The target is an S100/CaBP-9k-type calcium binding subdomain domain-containing protein from the fish Oryzias melastigma.

Target sequence: MVELSSLEKAINSVVTQFHSAAGGGSTMNSSQFKDMLSKELPLLGKTVESEDGMAKVMQQMGVKSGENISFENFWKLFNNQAVELFKTMYKEKSPKCNCLLQ

Starting binder: SDEENALEVFSFLAVFAVAIGDDELIEVKEEAEELLFKGDIKKAFELLKNKMKKMPEEQKEEILEFVSEHKDNPVGRIFAEFIKTIFKEDS

A model of the two together, with the target as the first chain:
């Protein structure tokens, strides 16, 4: 029996929860999004409790006010965090590349 | 949370692939993302694991060195665990 890594288990949980929160659809409104975040992603859930925090998260996802949120929009939110994490984790803060995001 | 860290690890793979110079890994990760968006999680990880198992030994050594240096970070620990399950299954 092949055991799933923590990465695989966590991604499975998030994808499953997104589709469940969207009512089986491919997009959700901001109320459904906030509800999913409070259950599955508590740090983001806390951020979006304020109007300012929600506006920033919507901007990072590239979603206009009042528009539905796709899973792809949500997923892109973490790309920026990954870039910042890479700068912190990679030896010598990207010593071989003057363009960090090639 | 573990879920938030895992999302960062998955997104991190593309940036890391640039650092080790593996353009094909970037393409495979993008294909895996499309499968995840459809809910085909098992196929998505199957693509990633297959690519990583076939990597040149030099690239595998670079990944292992990176994970050994970043075990203190929660994201680094999740990444290291994933990498070790792949390379240990390489028989």
């Amino acid at each position: 029996m092949v055991e799933l890594s923590s990465l695989e288990k966590a991604i499975n949980s998030v994808v499953t929860q997104f589709h469940s929160a969207a009512g089986g659809g491919s997009t959700m409104n901001s109320s459904q999004f906030k509800d999913m975040l409070s259950k599955e992603l508590p740090l983001l859930g806390k951020t979006v409790e304020s109007e300012d925090g929600m506006a920033k998260v919507m901007q990072q996802m590239g979603v206009k006010s009042g528009e539905n949120i796709s899973f792809e929009n949500f997923w892109k939110l973490f790309n920026n965090q990954a870039v910042e994490l890479f700068k912190t984790m990679y030896k010598e803060k990207s010593p071989k590349c003057n363009c960090l995001l090639q | 949370s573990d879920e938030e860290n895992a999302l960062e690890v998955f997104s991190f793979l593309a940036v890391f692939a640039v650092a080790i110079g593996d353009d094909e890994l970037i393409e495979v990760k993008e294909e895996a993302e499309e499968l995840l968006f459809k809910g085909d999680i098992k196929k998505a990880f199957e693509l990633l694991k297959n690519k990583m198992k076939k990597m040149p030994e030099e690239q595998k050594e670079e990944i292992l060195e990176f994970v050994s240096e970043h075990k203190d970070n929660p994201v680094g620990r999740i990444f290291a665990e994933f990498i070790k399950t792949i390379f240990k299954e390489d028989s």

Every structure and binding effect described here is inferred by computation, and none has been observed experimentally.

Round 1 changes the binder by Val15→Pro/Phe16→Met/Leu36→Ile. In helix 1, Val15 rests on target Val83 and Phe86, and Phe16 on target Tyr90; Leu36, in helix 2, meets target Ile11 and Trp75. The combination is expected to help and becomes the working design. Pro15 and Met16 both settle on target Phe86, Ile36 keeps the leucine's partners, and binder Phe12 gains target Ala82 and Leu85. Helix 1 may sit more snugly, though no single change can take the credit.

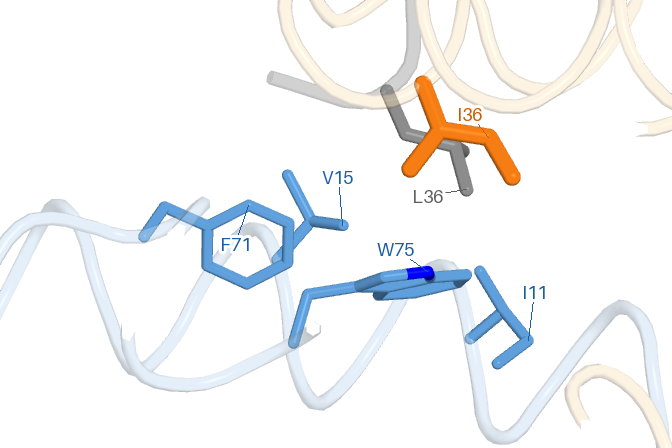
Leu36→Ile beside target Ile11 and Trp75, with the old side chain gray, the new one orange and target residues blue. Here and below, any dashes link polar atoms that lie close in one sampled model; the text counts only contacts that most of the models share.

Round 2 tries Glu3→Gly/Ile41→Glu/Phe82→Tyr. Glu3 hydrogen-bonds to target Ser13 and touches Ala10 and Leu41. Ile41, in helix 3, covers target Ile11, Asn12 and Val15, and Phe82, in helix 5, meets target Leu7. The variant is far inferior by the score, with no reliable binding mode predicted. Two polar groups pushed toward hydrophobic surface are plausible causes, and glycine may loosen helix 1.

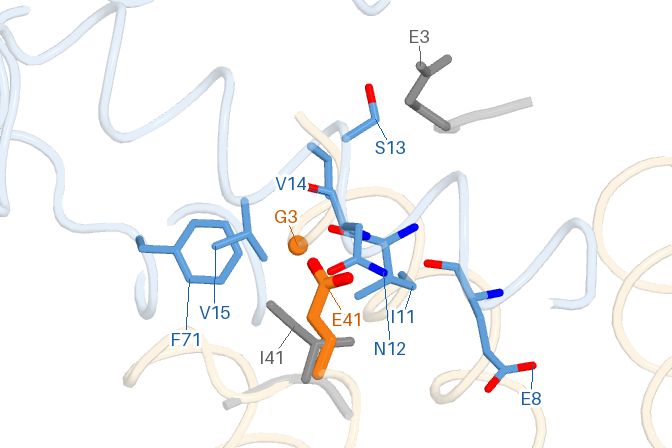
Glu3→Gly and Ile41→Glu laid onto the earlier pose, near target Ile11, Asn12, Ser13 and Val15.

In round 3, Phe10→Tyr/Glu33→Ile/Ile41→Val alters two neighbors of target Trp75: Phe10 lies against it and Glu33 hydrogen-bonds to it. Ile41 is on the target's Ile11 patch. This is expected to hurt badly, and the complex cannot be modelled with confidence. Isoleucine cannot make the hydrogen bond, and tyrosine may bury a hydroxyl without a partner.

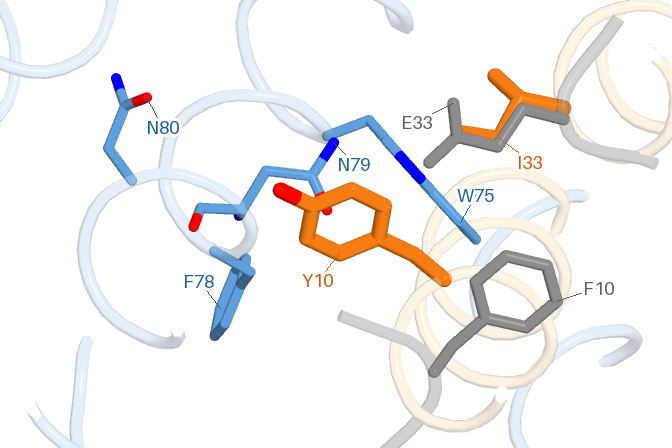
Phe10→Tyr and Glu33→Ile laid onto the earlier pose, near target Trp75, Phe78 and Asn79.

Round 4 brings Glu33→Lys/Phe37→Asn/Glu81→Tyr. Besides Glu33's bond to target Trp75, this involves Phe37, which spans target Phe71, Glu72 and Trp75, and Glu81, which hydrogen-bonds to target Ser6. By the score it is much inferior, again without a trustworthy pose. Removing both an acceptor and an aromatic cover from the target tryptophan is a likely reason.

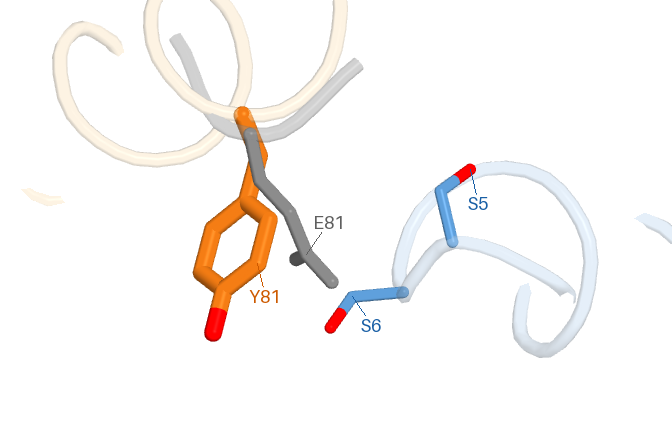
Glu81→Tyr laid onto the earlier pose, beside target Ser5 and Ser6.

Round 5 is Asp2→Gly/Lys29→Tyr/Phe82→Tyr. Asp2 grazes target Ala10, Lys29 hydrogen-bonds to target Asn79, and Phe82 contacts target Leu7. The set is expected to hurt severely, and its placement is uncertain. Tyr82 has now appeared in two such variants, suggesting that a hydroxyl is unwelcome there, although both also put a glycine into helix 1.

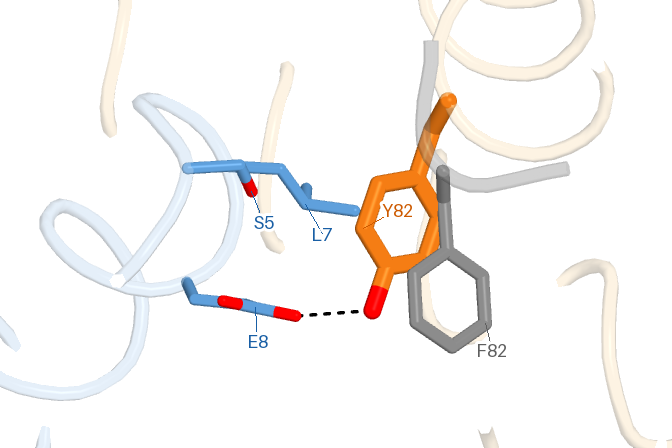
Phe82→Tyr near target Ser5, Leu7 and Glu8.

Round 6 tests Leu7→Glu/Glu69→Asp/Glu81→Asp. Binder Leu7 sits among target Ile11, Val14, Phe74, Trp75 and Phe78, while Glu69 reaches target Lys93 and Glu81 target Ser6. The result is far inferior by the score and yields no dependable complex. The cost of burying a carboxylate in that hydrophobic pocket is the readiest explanation.

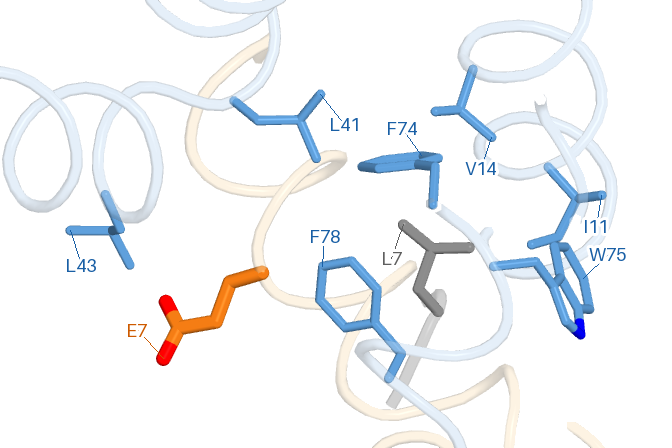
Leu7→Glu laid onto the earlier pose, among target Ile11, Val14, Phe74, Trp75 and Phe78.

Round 7, Leu7→Val/Ser11→Asn/Glu33→Asp, involves the same pocket leucine, Ser11's hydrogen bonds to target Asn79, and Glu33's to target Trp75. It is superior by the score, and all three changes are carried forward. Val7 retains target Val14, Trp75 and Phe78. Asn11 trades its hydrogen bonds for packing against target Trp75, Phe78 and Asn79, and Asp33 still bonds to the tryptophan. Keeping the pocket nonpolar and the acceptor in place probably lets these side chains repack.

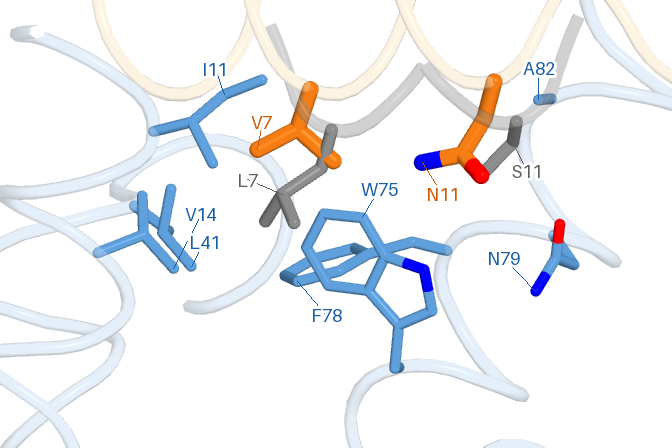
Leu7→Val and Ser11→Asn beside target Val14, Trp75, Phe78 and Asn79.

Round 8 makes Asp2→Ala/Ile41→Val/Phe45→Val. Asp2 only brushes target Ala10, Ile41 contacts target Glu8, Ile11 and Asn12, and Phe45 covers target Leu7, Glu8 and Ile11. The score is essentially level, so the working design stays. Ala2 makes no lasting contact, Val41 keeps the same partners, and Val45 shifts to target Leu4 and Glu8. Helix 3 apparently tolerates smaller hydrophobes, making Val41 an unlikely culprit in round 3.

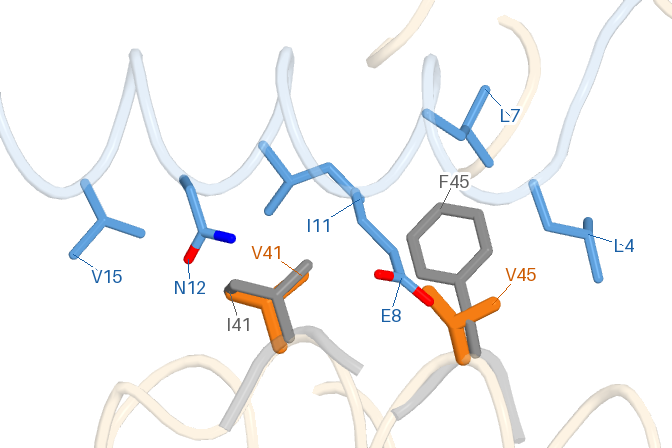
Ile41→Val and Phe45→Val facing target Leu4, Glu8, Ile11 and Asn12.

Round 9 introduces Phe12→Leu/Phe45→Ile/Ser91→Asn. Phe12 lies on target Ala82, Leu85, Phe86 and Met89, Phe45 on target Leu7, Glu8 and Ile11, and the terminal Ser91 has no steady partner. These changes are expected to help and join the working design. Leu12 keeps the whole patch, Ile45 meets target Leu4, Leu7 and Glu8, and Asn91 stays free. Branched aliphatic side chains may fit these helical surfaces more easily than rigid rings.

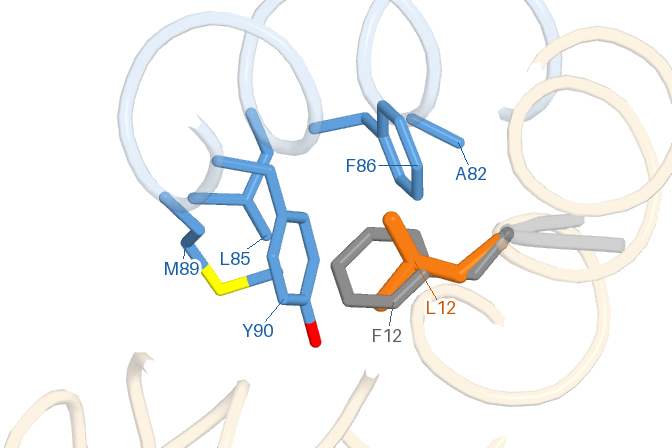
Phe12→Leu against target Ala82, Leu85, Phe86 and Met89.

Round 10 applies Glu3→Val/Glu8→Leu/Asp72→Lys. Glu3 touches target Ala10 and hydrogen-bonds to Ser13 and Gln17. Binder Glu8 lies along target Gln81, Ala82 and Leu85, with a backbone bond to Ala82, and Asp72 is in a loop without stable contact. The variant is superior by the score and is adopted. Val3 keeps only target Ala10, Leu8 covers the glutamate's patch, and Lys72 remains unengaged. Hydrogen bonds are lost, so the gain plausibly comes from taking charge off largely nonpolar surface.

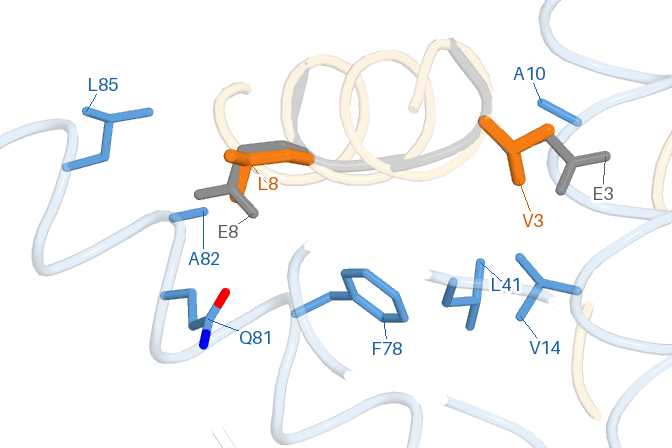
Glu8→Leu and Glu3→Val near target Ala10, Gln81, Ala82 and Leu85.

Round 11 tries Val3→Tyr/Leu8→Trp/Gly76→Tyr. Val3 sits on target Ala10, Leu8 on target Gln81, Ala82 and Leu85, and Gly76, in helix 5, skims target Met89. This is expected to hurt greatly. Tyr3 moves to target Val14, Glu40 and Leu41, Trp8 moves to target Phe78 and Gln81, and Tyr76 hydrogen-bonds to target Thr88 and the Leu85 backbone. Despite these new contacts, binder Glu4 loses target Leu43, so the added bulk may displace helix 1.

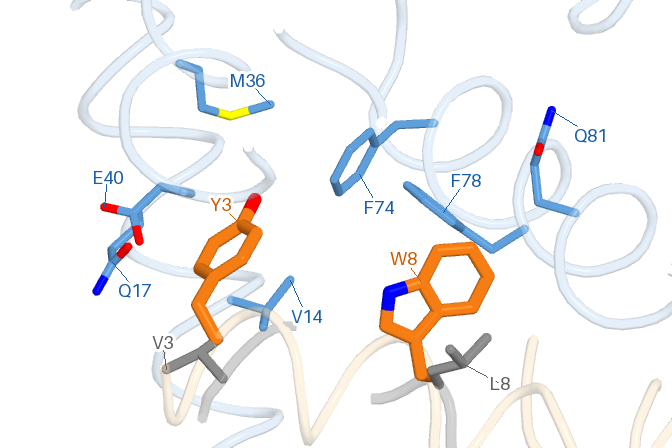
Val3→Tyr and Leu8→Trp near target Val14, Glu40, Phe78 and Gln81.

In round 12 the changes are His70→Tyr/Glu81→Lys/Phe82→Leu. His70, in helix 4, contacts target Tyr90, Glu81 now just grazes target Met1, and Phe82 meets target Val2, Leu4 and Leu7. They are expected to make little difference and are not kept. Tyr70 holds target Tyr90 and adds Met89, Lys81 has no steady partner, and Leu82 retains target Leu7. Position 81 seems peripheral by now, while a nonpolar side chain may suffice at 82.

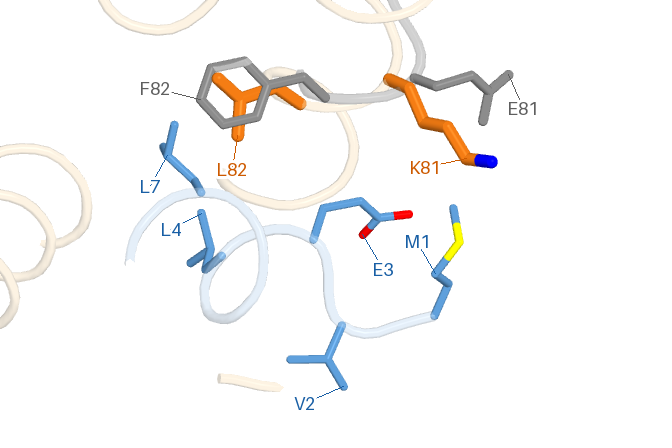
Phe82→Leu and Glu81→Lys near target Met1, Val2, Leu4 and Leu7.

Round 13 is Leu12→Tyr/Gly21→Arg/Glu62→Gln. Leu12 occupies the target patch around Leu85 and Phe86, Gly21 is a free loop residue, and Glu62 touches target Leu100. The design is inferior by the score. Tyr12 keeps the same partners, Arg21 finds target Gln102, Gln62 disengages, and binder Glu69 loses its salt bridge to target Lys93. That loss, or a hydroxyl on a hydrophobic patch, could be responsible.

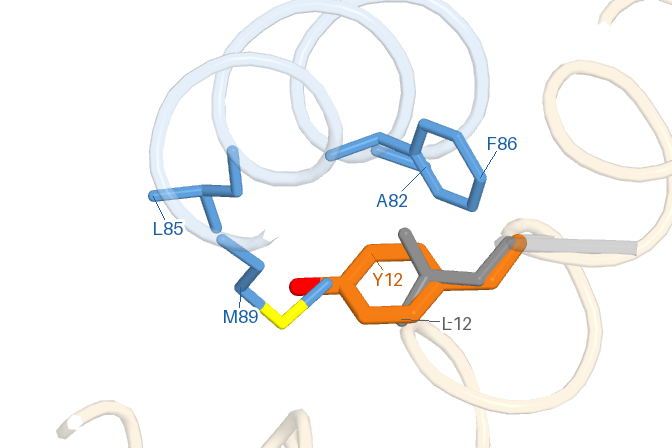
Leu12→Tyr against target Ala82, Leu85, Phe86 and Met89.

Round 14 combines Leu8→Tyr/Lys29→Phe/Asn73→Leu. Leu8 lies on target Gln81, Ala82 and Leu85, Lys29 lightly touches target Trp75 and Asn79, and the loop residue Asn73 rests on target Met89. The trio is expected to hurt substantially. The binder shifts, Tyr8 and Leu73 lose steady contact, and Phe29 only skims target Asn79. Together with round 11, this suggests little room for a large ring at position 8.

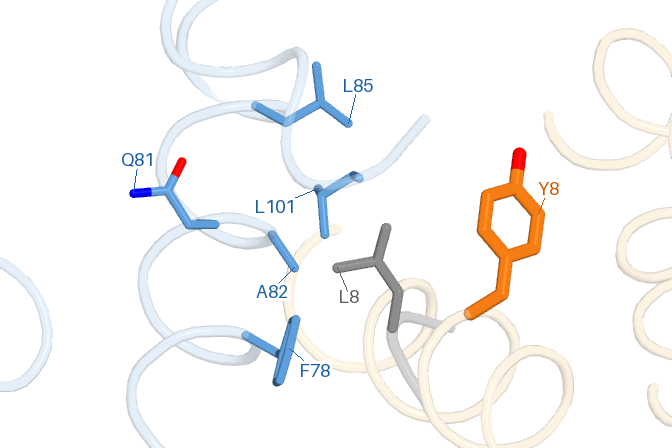
Leu8→Tyr near target Gln81, Ala82 and Leu85.

Round 15 tests Ile36→Thr/His70→Asp/Asn73→Gln. Ile36 bridges target Ile11, Phe71 and Trp75, His70 leans on target Tyr90, and Asn73 on target Met89. By the score, the variant is inferior. Thr36 keeps only the tryptophan, Asp70 lets go, and Gln73 makes only glancing contacts. Shorter, more polar side chains at 36 and 70 probably leave hydrophobic surface uncovered.

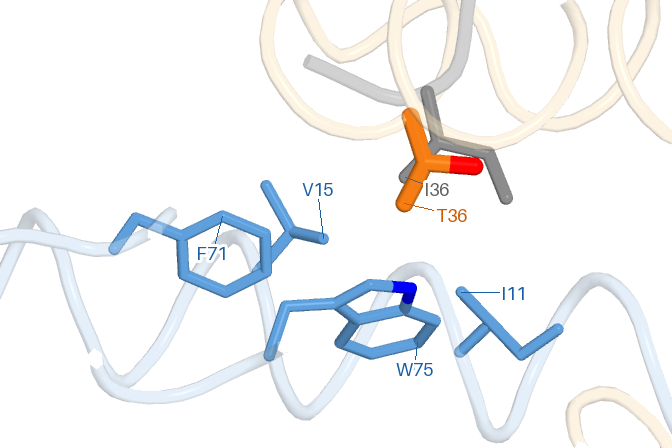
Ile36→Thr beside target Ile11, Phe71 and Trp75.

Round 16 makes Phe10→Tyr/Ile36→Glu/His70→Ile. Phe10 packs against target Leu7, Ile11 and Trp75, Ile36 shares the latter two, and His70 meets target Tyr90. This is expected to hurt heavily. The binder adopts a different pose, with Tyr10 and Glu36 disengaged and Ile70 on target Leu85 and Met89. As rounds 3 and 15 also suggest, the surface between target Ile11 and Trp75 seems to reject polar groups.

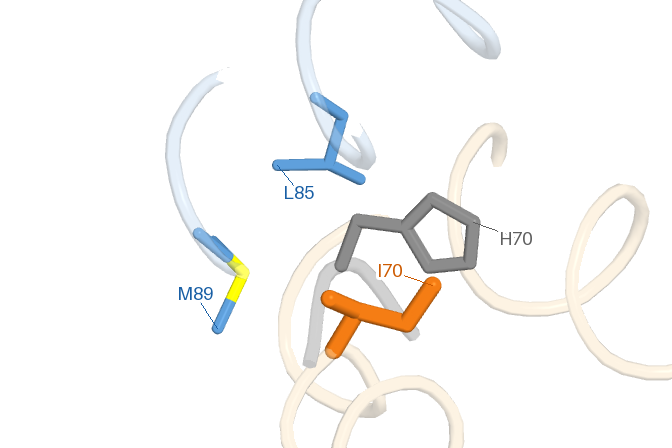
His70→Ile near target Leu85 and Met89, with the old binder laid onto the new pose.

Round 17 brings Val3→Asn/Met16→Leu/Val67→Phe. Val3 touches target Ala10, Met16 touches target Phe86, and the Val67 backbone hydrogen-bonds to target Tyr90. The outcome is inferior by the score. Asn3 adds a bond to target Ser13 and Leu16 keeps its partner. Phe67 lands on target Phe86 and Met89, but helix 4 loses its links to target Tyr90 and its salt bridge to target Lys93, perhaps because the ring nudges it aside.

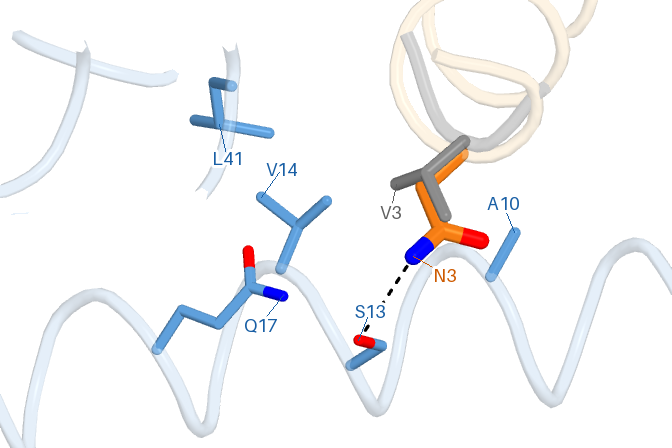
Val3→Asn near target Ala10 and Ser13.

Round 18 tries Glu4→Lys/Lys49→Ile/Phe79→Asn. Glu4 lies on target Leu41 and Leu43 and hydrogen-bonds to the backbone of Leu43 and Leu44. Lys49 meets target Leu4, and Phe79 brushes target Tyr90. The changes are expected to hurt. Lys4 is left with faint contacts, while Ile49 keeps its partner and Asn79 of the binder bonds to target Tyr90. Lysine cannot accept hydrogen bonds from backbone amides, so an anchor is probably lost.

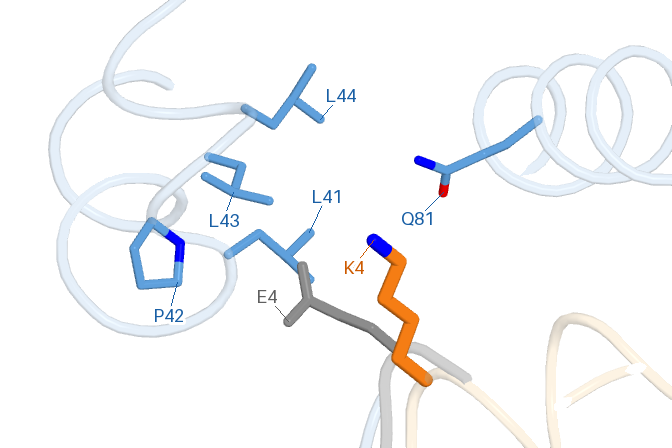
Glu4→Lys beside target Leu41, Leu43 and Leu44.

Round 19 is Asn5→Asp/Met16→Glu/Glu62→Lys. Asn5 grazes target Leu43, Met16 rests on target Phe86, and Glu62 on target Leu100. It is far inferior by the score. The pose shifts, Asp5 disengages, Glu16 hardly reaches target Phe86, and Lys62 only skims target Met89. A carboxylate facing an aromatic ring is a likely contributor.

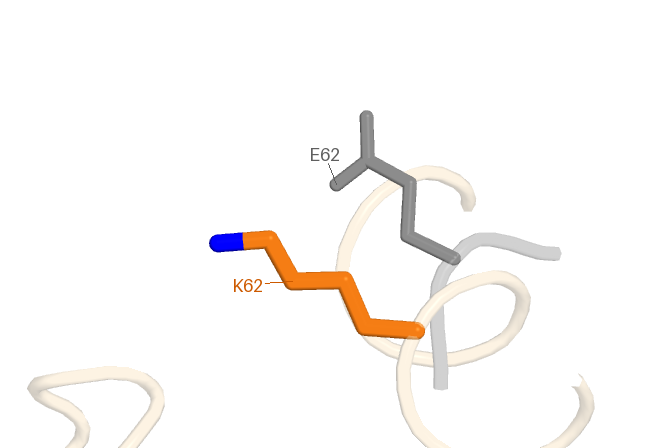
Glu62→Lys, with the old binder laid onto the new pose and no target residue close enough to draw.

The best design is the one from round 10, carrying the changes of rounds 1, 7, 9 and 10. It is far superior to the start by the score, and its interface is predicted with confidence.

Final binder: SDVENAVLVFNLLAPMAVAIGDDELIEVKEEADELIFKGDIKKAIELLKNKMKKMPEEQKEEILEFVSEHKKNPVGRIFAEFIKTIFKEDN

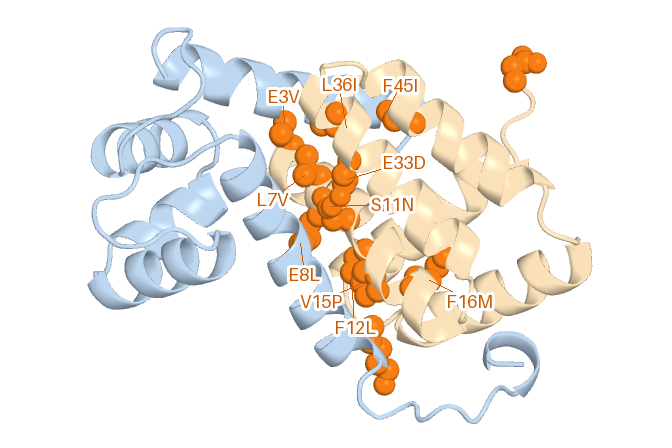
The final complex, with the target pale blue, the binder pale orange and side chains that differ from the start as orange spheres.

The predictions favor a binder that covers this target's hydrophobic helices with closely fitting nonpolar side chains. Around target Leu7, Ile11, Phe71, Trp75 and Phe78, that means binder Val7, Phe10, Ile36 and Phe37, with Asn11 alongside. Along target Ala82 to Met89, it means leucines at binder positions 8 and 12, with Pro15 and Met16 on target Phe86. Binder positions 41, 45 and 82 accept modest hydrophobes against the target's first helix.

The polar contacts worth keeping appear to be binder Asp33 to target Trp75, binder Glu4 to the backbone of target Leu43 and Leu44, and binder Glu69 to target Lys93, with a ring at binder position 70 against target Tyr90. The predictions disfavor charges at binder positions 7, 16, 36 and 41, tyrosine at 10, 12 and 82, and large aromatics at 8. Since the changes always come in groups, each of these preferences remains an inference.